# Reading the interface of a minibinder for YbeY

The starting design is a 90-residue helical minibinder, modelled against the endoribonuclease YbeY from Desulfofervidus auxilii.

Target sequence: MKVRIKCSLSHPILTKNIAQKAKLLLTTLGLVNTELSIVLVNDEEMKRLNQQYRHKNVPTNVLSFGMHEGNLQGINPDLLGDIVISLETAQREAVECGFSLEEMIDFYLIHGLLNLLGCYSDNPEHERKMRQLWRVLKHQPYWEEEQNGKVGS

Starting binder: GEYQRLRRGFKAVRRLMREAAKDLPKAEKEEILKDALKLIQELQKEALEFYKEKKKAGDEKMAADTHELMGLMLMAVHDIEVMQEKVAAE

Folding the sequences together gives this model.
């Protein structure tokens, strides 16, 4: 697997951590022969991208570009796509929703990855995968199921 | 309890999103998505208040579960907004 990260801001520790997490997510999903591009931008760059691809002149938190968006078809058959994250939007939403910046970026990363795989919030599987992957990033292996489940012991 | 109510509400939002994805008239999809967005935004406020309550009470497990649900809700808002954009372009 290959994870490429481009950041317009000078944050080398953040970039390394995101790359390691993305590799862990791909491994967890069994996508070991894939390539993922992650781009960290500010709101102005996100606004320009959103205008170009979605015809909206506003920033957004995350954009995902799969093999069917633009002219990426046939360039690299192992390329899953691009995930673009606005760090400024992530900062604001983290404050508003009671997350750390790291946690907010983790949610955007997982959500963007699932969108590249065609899994969206309307699909009940999206919730299951989000929970699994979120818990993997918190350094706790996700326990697949609670047997019938919450009987516990 | 309040957590289970919030989860049932989130499932209802997901059901509305799936309904809006069907082959329906544009105006009907727009109304369904408007209702879904309104519902999820109400749930977000309620979830945040419940999370704060459980954090303050030291109920770490319920706080963590609610926090996770809040993240799911936030991502669903984004998806609803994307769906609204696609329907508007029809």
């Amino acid at each position: 697997m290959k994870v490429r990260i481009k950041c317009s801001l000078s944050h080398p520790i953040l970039t390394k951590n995101i790359a390691q997490k993305a590799k862990l997510l791909l491994t967890t999903l069994g996508l070991v022969n894939t390539e993922l591009s992650i781009v960290l931008v500010n709101d102005e760059e996100m606004k320009r991208l959103n205008q170009q691809y979605r015809h909206k002149n506003v920033p957004t938190n995350v954009l995902s570009f799969g093999m069917h968006e633009g002219n990426l078809q046939g360039i690299n058959p192992d390329l899953l796509g691009d995930i673009v994250i606005s760090l400024e939007t992530a900062q604001r939403e983290a404050v508003e929703c009671g997350f750390s910046l790291e946690e907010m970026i983790d949610f955007y990363l997982i959500h963007g990855l699932l969108n590249l795989l065609g899994c969206y919030s309307d699909n009940p599987e999206h919730e299951r995968k989000m929970r699994q992957l979120w818990r993997v990033l918190k350094h706790q292996p996700y326990w697949e199921e609670e047997q019938n489940g919450k009987v516990g012991s | 309890g309040e957590y289970q109510r919030l989860r049932r509400g989130f499932k209802a939002v997901r059901r509305l999103m799936r309904e809006a994805a069907k082959d329906l008239p544009k105006a009907e999809k727009e109304e369904i998505l408007k209702d879904a967005l309104k519902l999820i935004q109400e749930l977000q406020k309620e979830a945040l208040e419940f999370y704060k309550e459980k954090k303050k009470a030291g109920d770490e497990k319920m706080a963590a579960d609610t926090h996770e649900l809040m993240g799911l809700m936030l991502m669903a808002v984004h998806d609803i907004e994307v769906m609204q954009e696609k329907v508007a372009a029809e």

Binder helix 3 makes most of the contacts, running from the target's F99 and W134, past Y108 and H111, to R54 and K56. Helix 1 lies alongside, against the target's S121–D122 loop and nearby E127.

All structures here are computed, and each edit's effect is inferred from the predicted interface rather than measured. Every mutant is compared with the template, meaning the best design so far.

## 1. What do L72K and E85S do?

Together, L72K and E85S rank far lower. Binder L72 originally rests against the target's E127, M130 and R131, and binder E85 against target K56. The mutant cannot be placed with confidence, so its contacts are unknown. Burying a charge at 72 could be costly, but either edit may be responsible.

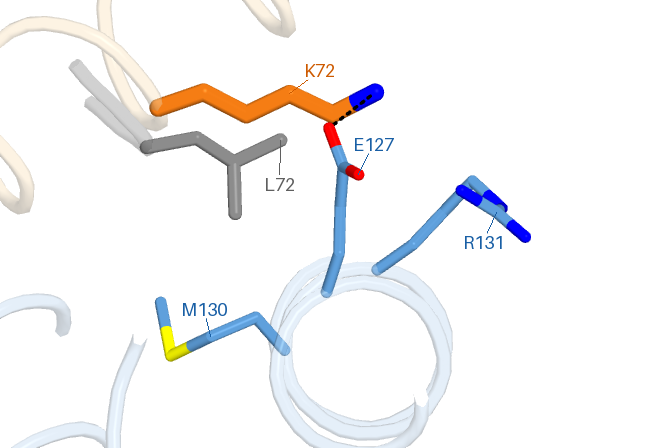
L72K near target E127, M130 and R131, with the old side chain in gray, the new one in orange and target residues in blue. Throughout, dashed lines are the polar contacts of just the one model drawn; the text follows the consensus of the predictions, so the two can differ.

## 2. How does E68I fare?

E68I is predicted to improve binding and joins the template. The glutamate forms salt bridges with target R131 and R135. Isoleucine gives these up but still packs against target R131 and W134, while binder H67 gains a hydrogen bond to the target's C97 backbone. A nonpolar neighbor for the tryptophan seems worth more than ion pairs that compete with water.

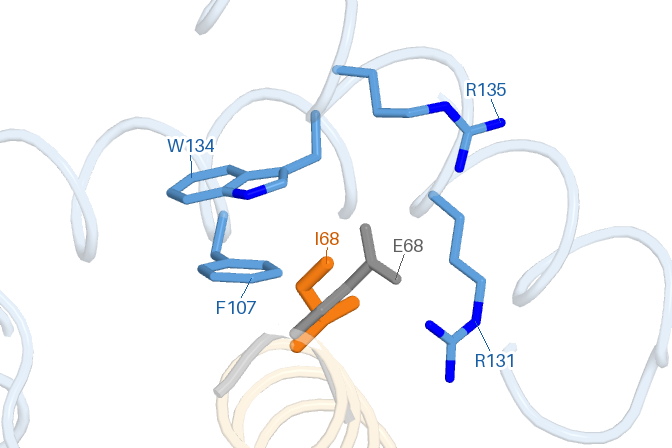
E68I beside target R131, W134 and R135.

## 3. What about I68L with L72F?

I68L with L72F ranks lower. Leucine keeps target W134 but trades R131 for F107. Phenylalanine adds target F107 and R131 to the old contacts with E127 and M130, while binder R14 loses target P124. The larger ring may displace helix 1, though the two edits cannot be separated.

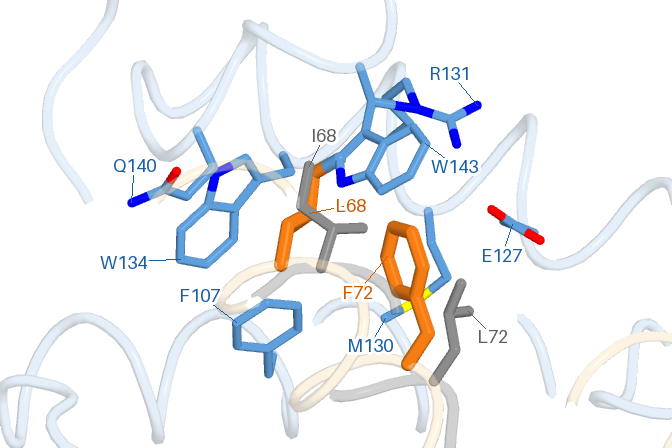
I68L and L72F among target F107, E127, M130, R131 and W134.

## 4. Where do H67K and L74V lead?

H67K and L74V are expected to enhance affinity, and both are carried forward. Lysine stays against target F99, exchanging histidine's hydrogen bonds to the C97 and G98 backbone for a salt bridge with E103. Valine only grazes target N61, E93 and C97, whereas leucine packs against E93 and M104. The gain could come from the new charge pair, the smaller side chain or both.

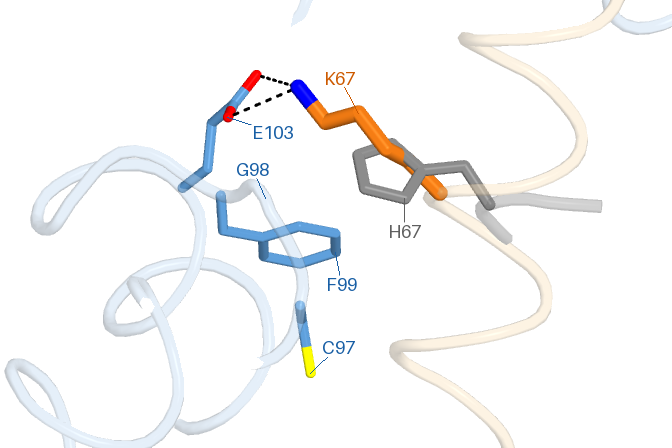
H67K with target C97, G98, F99 and E103.

## 5. What follows from F10K and D79M?

F10K and D79M are predicted to impair binding severely. Methionine still touches target S121 but cannot reproduce aspartate's hydrogen bonds to it and H111. Lysine only brushes target E127, where phenylalanine packs. Binder R14 and M17 also lose packing on the target's S121–D122 loop, suggesting a loosened grip that a new salt bridge from binder D65 to target R135 does not offset.

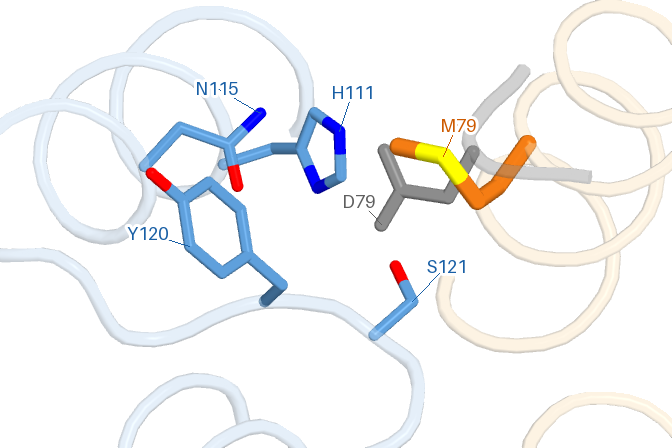
D79M near target H111, Y120 and S121.

## 6. What is the effect of Q4M and D65E?

Q4M with D65E ranks about level, so the template stands. Position 4 has no lasting target contact either way. At 65, aspartate skims target W143, while the longer glutamate forms salt bridges with R131 and R135. As at 68, pairing with these arginines appears to be worth little.

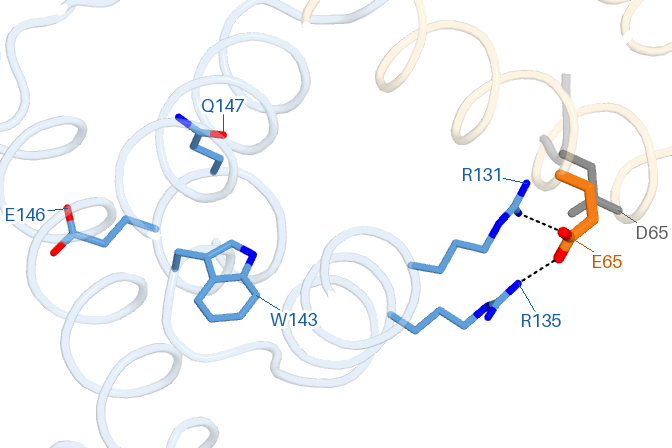
D65E near target R131, R135 and W143.

## 7. How do R14T and M75F compare?

R14T and M75F are expected to reduce affinity. Arginine packs along target S121, D122 and P124 and pairs with E127; the short threonine scarcely reaches the loop. Phenylalanine keeps methionine's contacts with target F107, Y108 and H111 and adds M130. Losing the arginine is a plausible cause, although neither edit is tested alone.

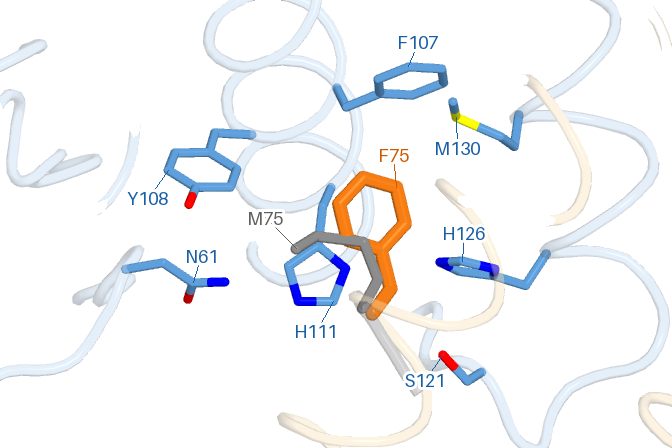
M75F among target F107, Y108, H111 and M130.

## 8. What happens with R14K and D79E?

R14K with D79E ranks much lower, despite preserving both charges. Lysine packs on target S121 and bonds to its backbone, but loses D122, P124 and the E127 salt bridge. Glutamate keeps a hydrogen bond to target S121 while losing those to its backbone and to H111. Reach and geometry apparently matter at one or both positions.

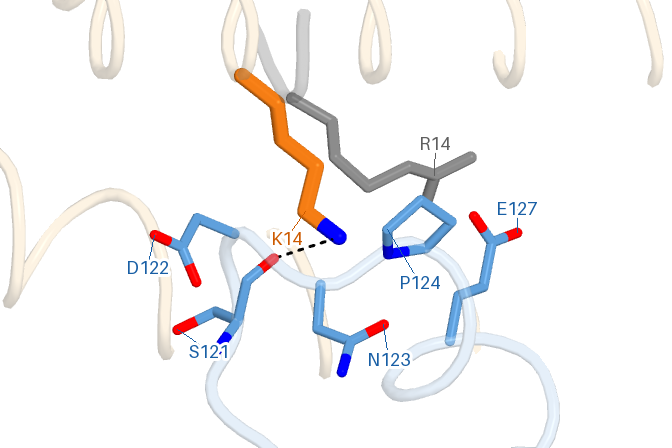
R14K beside target S121, D122, P124 and E127.

## 9. What does V74S do?

V74S is predicted to impair binding. Serine replaces valine's light contacts with target N61, E93 and C97 with a hydrogen bond to E93. That bond may not repay the cost of stripping water from both polar partners.

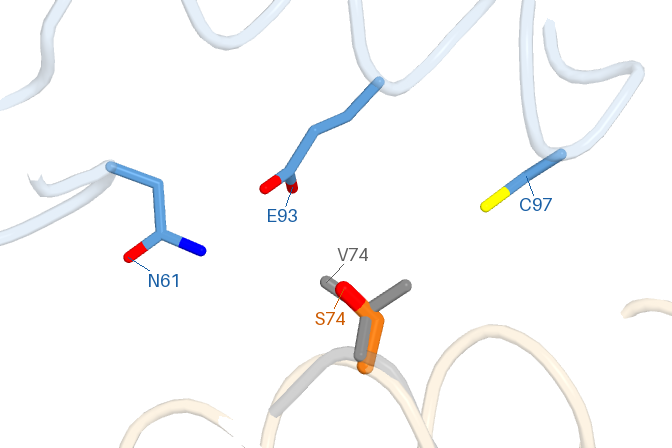
V74S with target N61, E93 and C97.

## 10. And M70G?

M70G leaves predicted binding about the same and is not kept. Methionine packs against target C97, which glycine hardly touches. Meanwhile, on binder helix 2, L48 picks up target E96 and C97, and Y51 picks up G98, perhaps making up the loss.

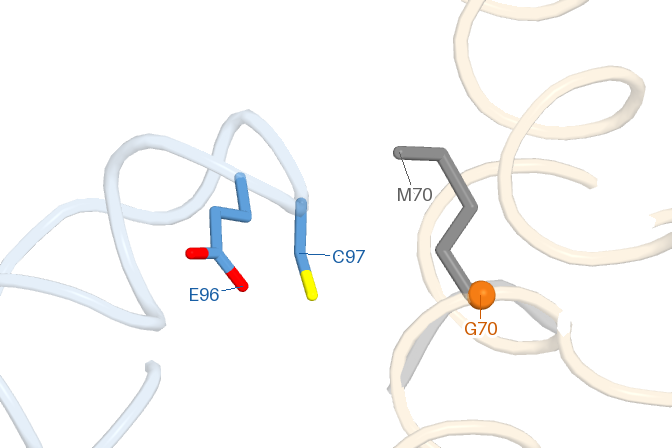
M70G next to target E96 and C97.

## 11. How does R7M fare?

R7M ranks higher and enters the template. Arginine forms a salt bridge with target E127 but also sits near the positive R131. Methionine touches both only lightly. It removes the attraction along with the repulsion, so these contacts alone do not settle why it helps.

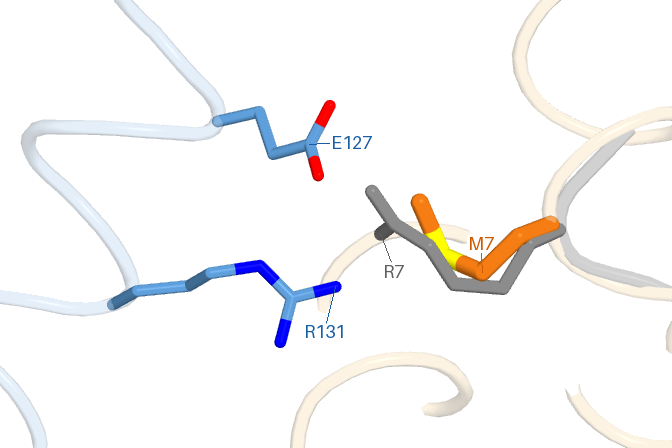
R7M near target E127 and R131.

## 12. What comes of F10Y?

F10Y is expected to reduce affinity sharply. Both rings merely graze target E127, so the local contacts do not explain the drop. Elsewhere, despite new backbone hydrogen bonds, binder R14 loses target P124 and binder M17 loses target S121 and D122. The added hydroxyl may alter how helix 1 sits.

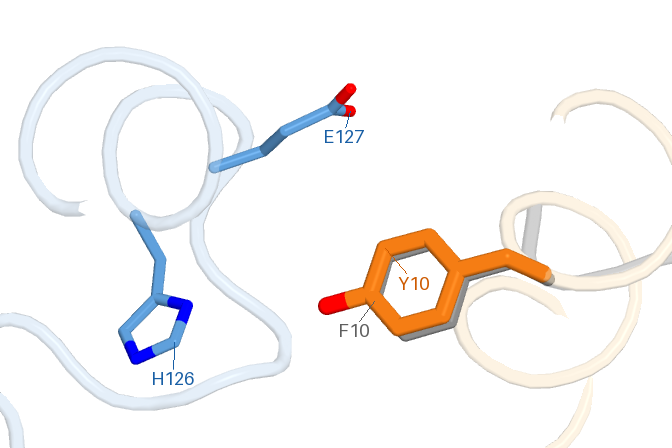
F10Y beside target H126 and E127.

## 13. What about L72I with H78N?

L72I and H78N are predicted to improve binding, and the template takes both. Isoleucine keeps target E127 and M130 and adds R131. Like histidine, asparagine hydrogen-bonds to target N61 and the V62 backbone, but it swaps T60 for H111 and no longer packs on V62.

Binder D79 gives up its own bond to target H111 and settles against Y120, while binder M75 gains target F107 and M130. Helix 3 may be seating more snugly, with the credit unassigned between the edits.

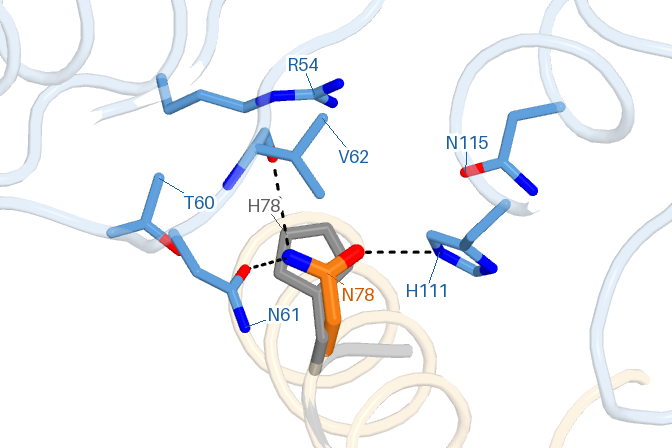
H78N among target T60, N61, V62 and H111.

## 14. Where do M75L and K86S lead?

M75L with K86S ranks roughly the same, and neither is adopted. Leucine retains target F107, Y108 and H111 but loses M130, suggesting that another hydrophobic side chain can serve here. Position 86 makes no persistent contact before or after.

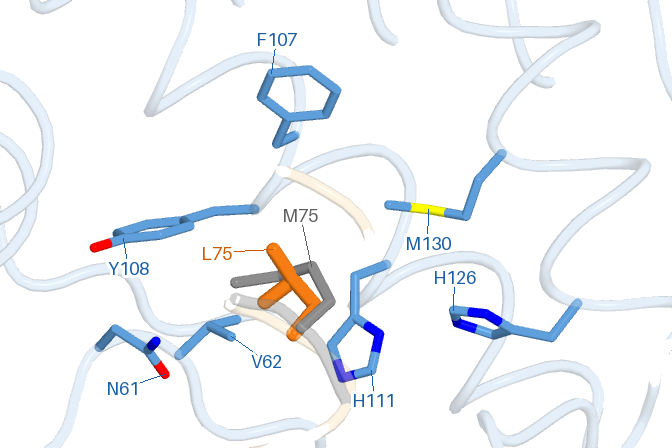
M75L against target F107, Y108, H111 and M130.

## 15. What is the effect of M7Q and M75Q?

M7Q and M75Q are predicted to impair binding greatly. At 7, glutamine brushes target E127 and R131 just as methionine does. At 75, it keeps target Y108 and H111 but loses F107 and M130, and binder N78 loses its bond to target H111. A polar amide in this largely nonpolar pocket is the likelier culprit, though it is not isolated.

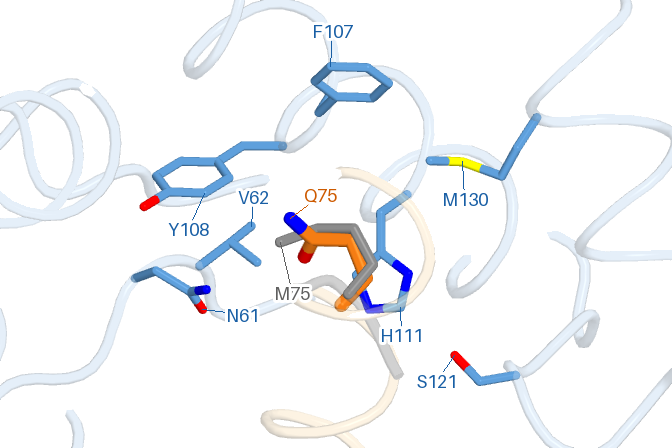
M75Q near target F107, Y108, H111 and M130.

## 16. What does M7K do?

M7K leaves expected affinity essentially unchanged, so methionine stays. In place of light contacts with target E127 and R131, lysine brings a positive charge near R131, while binder F10 packs onto target E127. Since this charge is tolerated, simple repulsion is a poor explanation for the earlier gain from R7M.

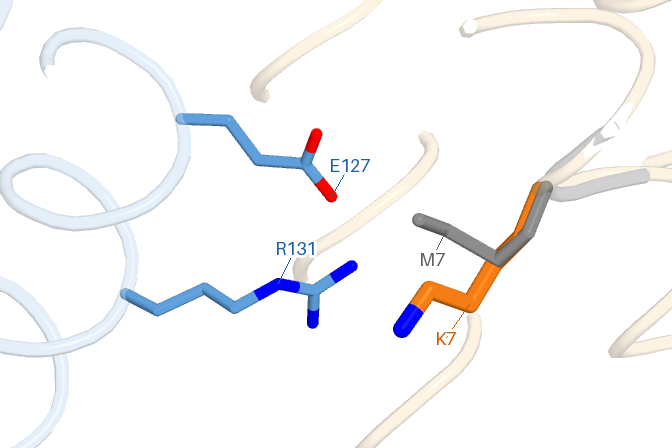
M7K near target E127 and R131.

## What does YbeY want from a binder?

The best design is mutant 13, which carries R7M, H67K, E68I, L72I, L74V and H78N. It ranks far higher than the start, and its interface is predicted with confidence.

Final binder: GEYQRLMRGFKAVRRLMREAAKDLPKAEKEEILKDALKLIQELQKEALEFYKEKKKAGDEKMAADTKILMGIMVMAVNDIEVMQEKVAAE

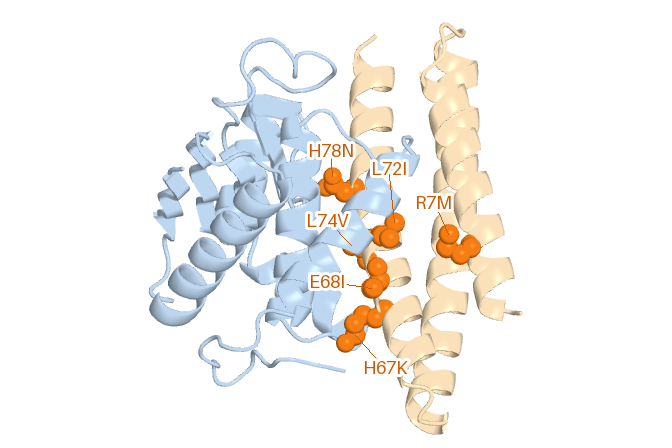
The final complex, with the target in pale blue, the binder in pale orange and side chains that differ from the start as orange spheres.

The predictions favor a nonpolar stripe on binder helix 3: isoleucine at 68 against target W134, isoleucine at 72 against M130, and methionine or leucine at 75 against F107, Y108 and H111. At binder position 74, valine is preferred to serine.

Around that stripe, they favor precisely placed polar groups. Binder K67 pairs with target E103, binder N78 bonds to target N61, V62 and H111, and binder D79 holds target S121. On helix 1, R14, M17 and R18 cover the target's S121–D122 loop, with phenylalanine at 10 and methionine or lysine at 7 nearby. The preferences at 14, 67, 72, 75, 78 and 79 rest on paired edits and are less certain.

The predictions argue against tyrosine at 10 and, more tentatively, against polar groups at 72 or 75, a bulky ring at 72, or replacing R14 or D79, even with the same charge. Salt bridges to target R131 and R135 show no predicted benefit over keeping the nonpolar stripe and the loop contacts intact.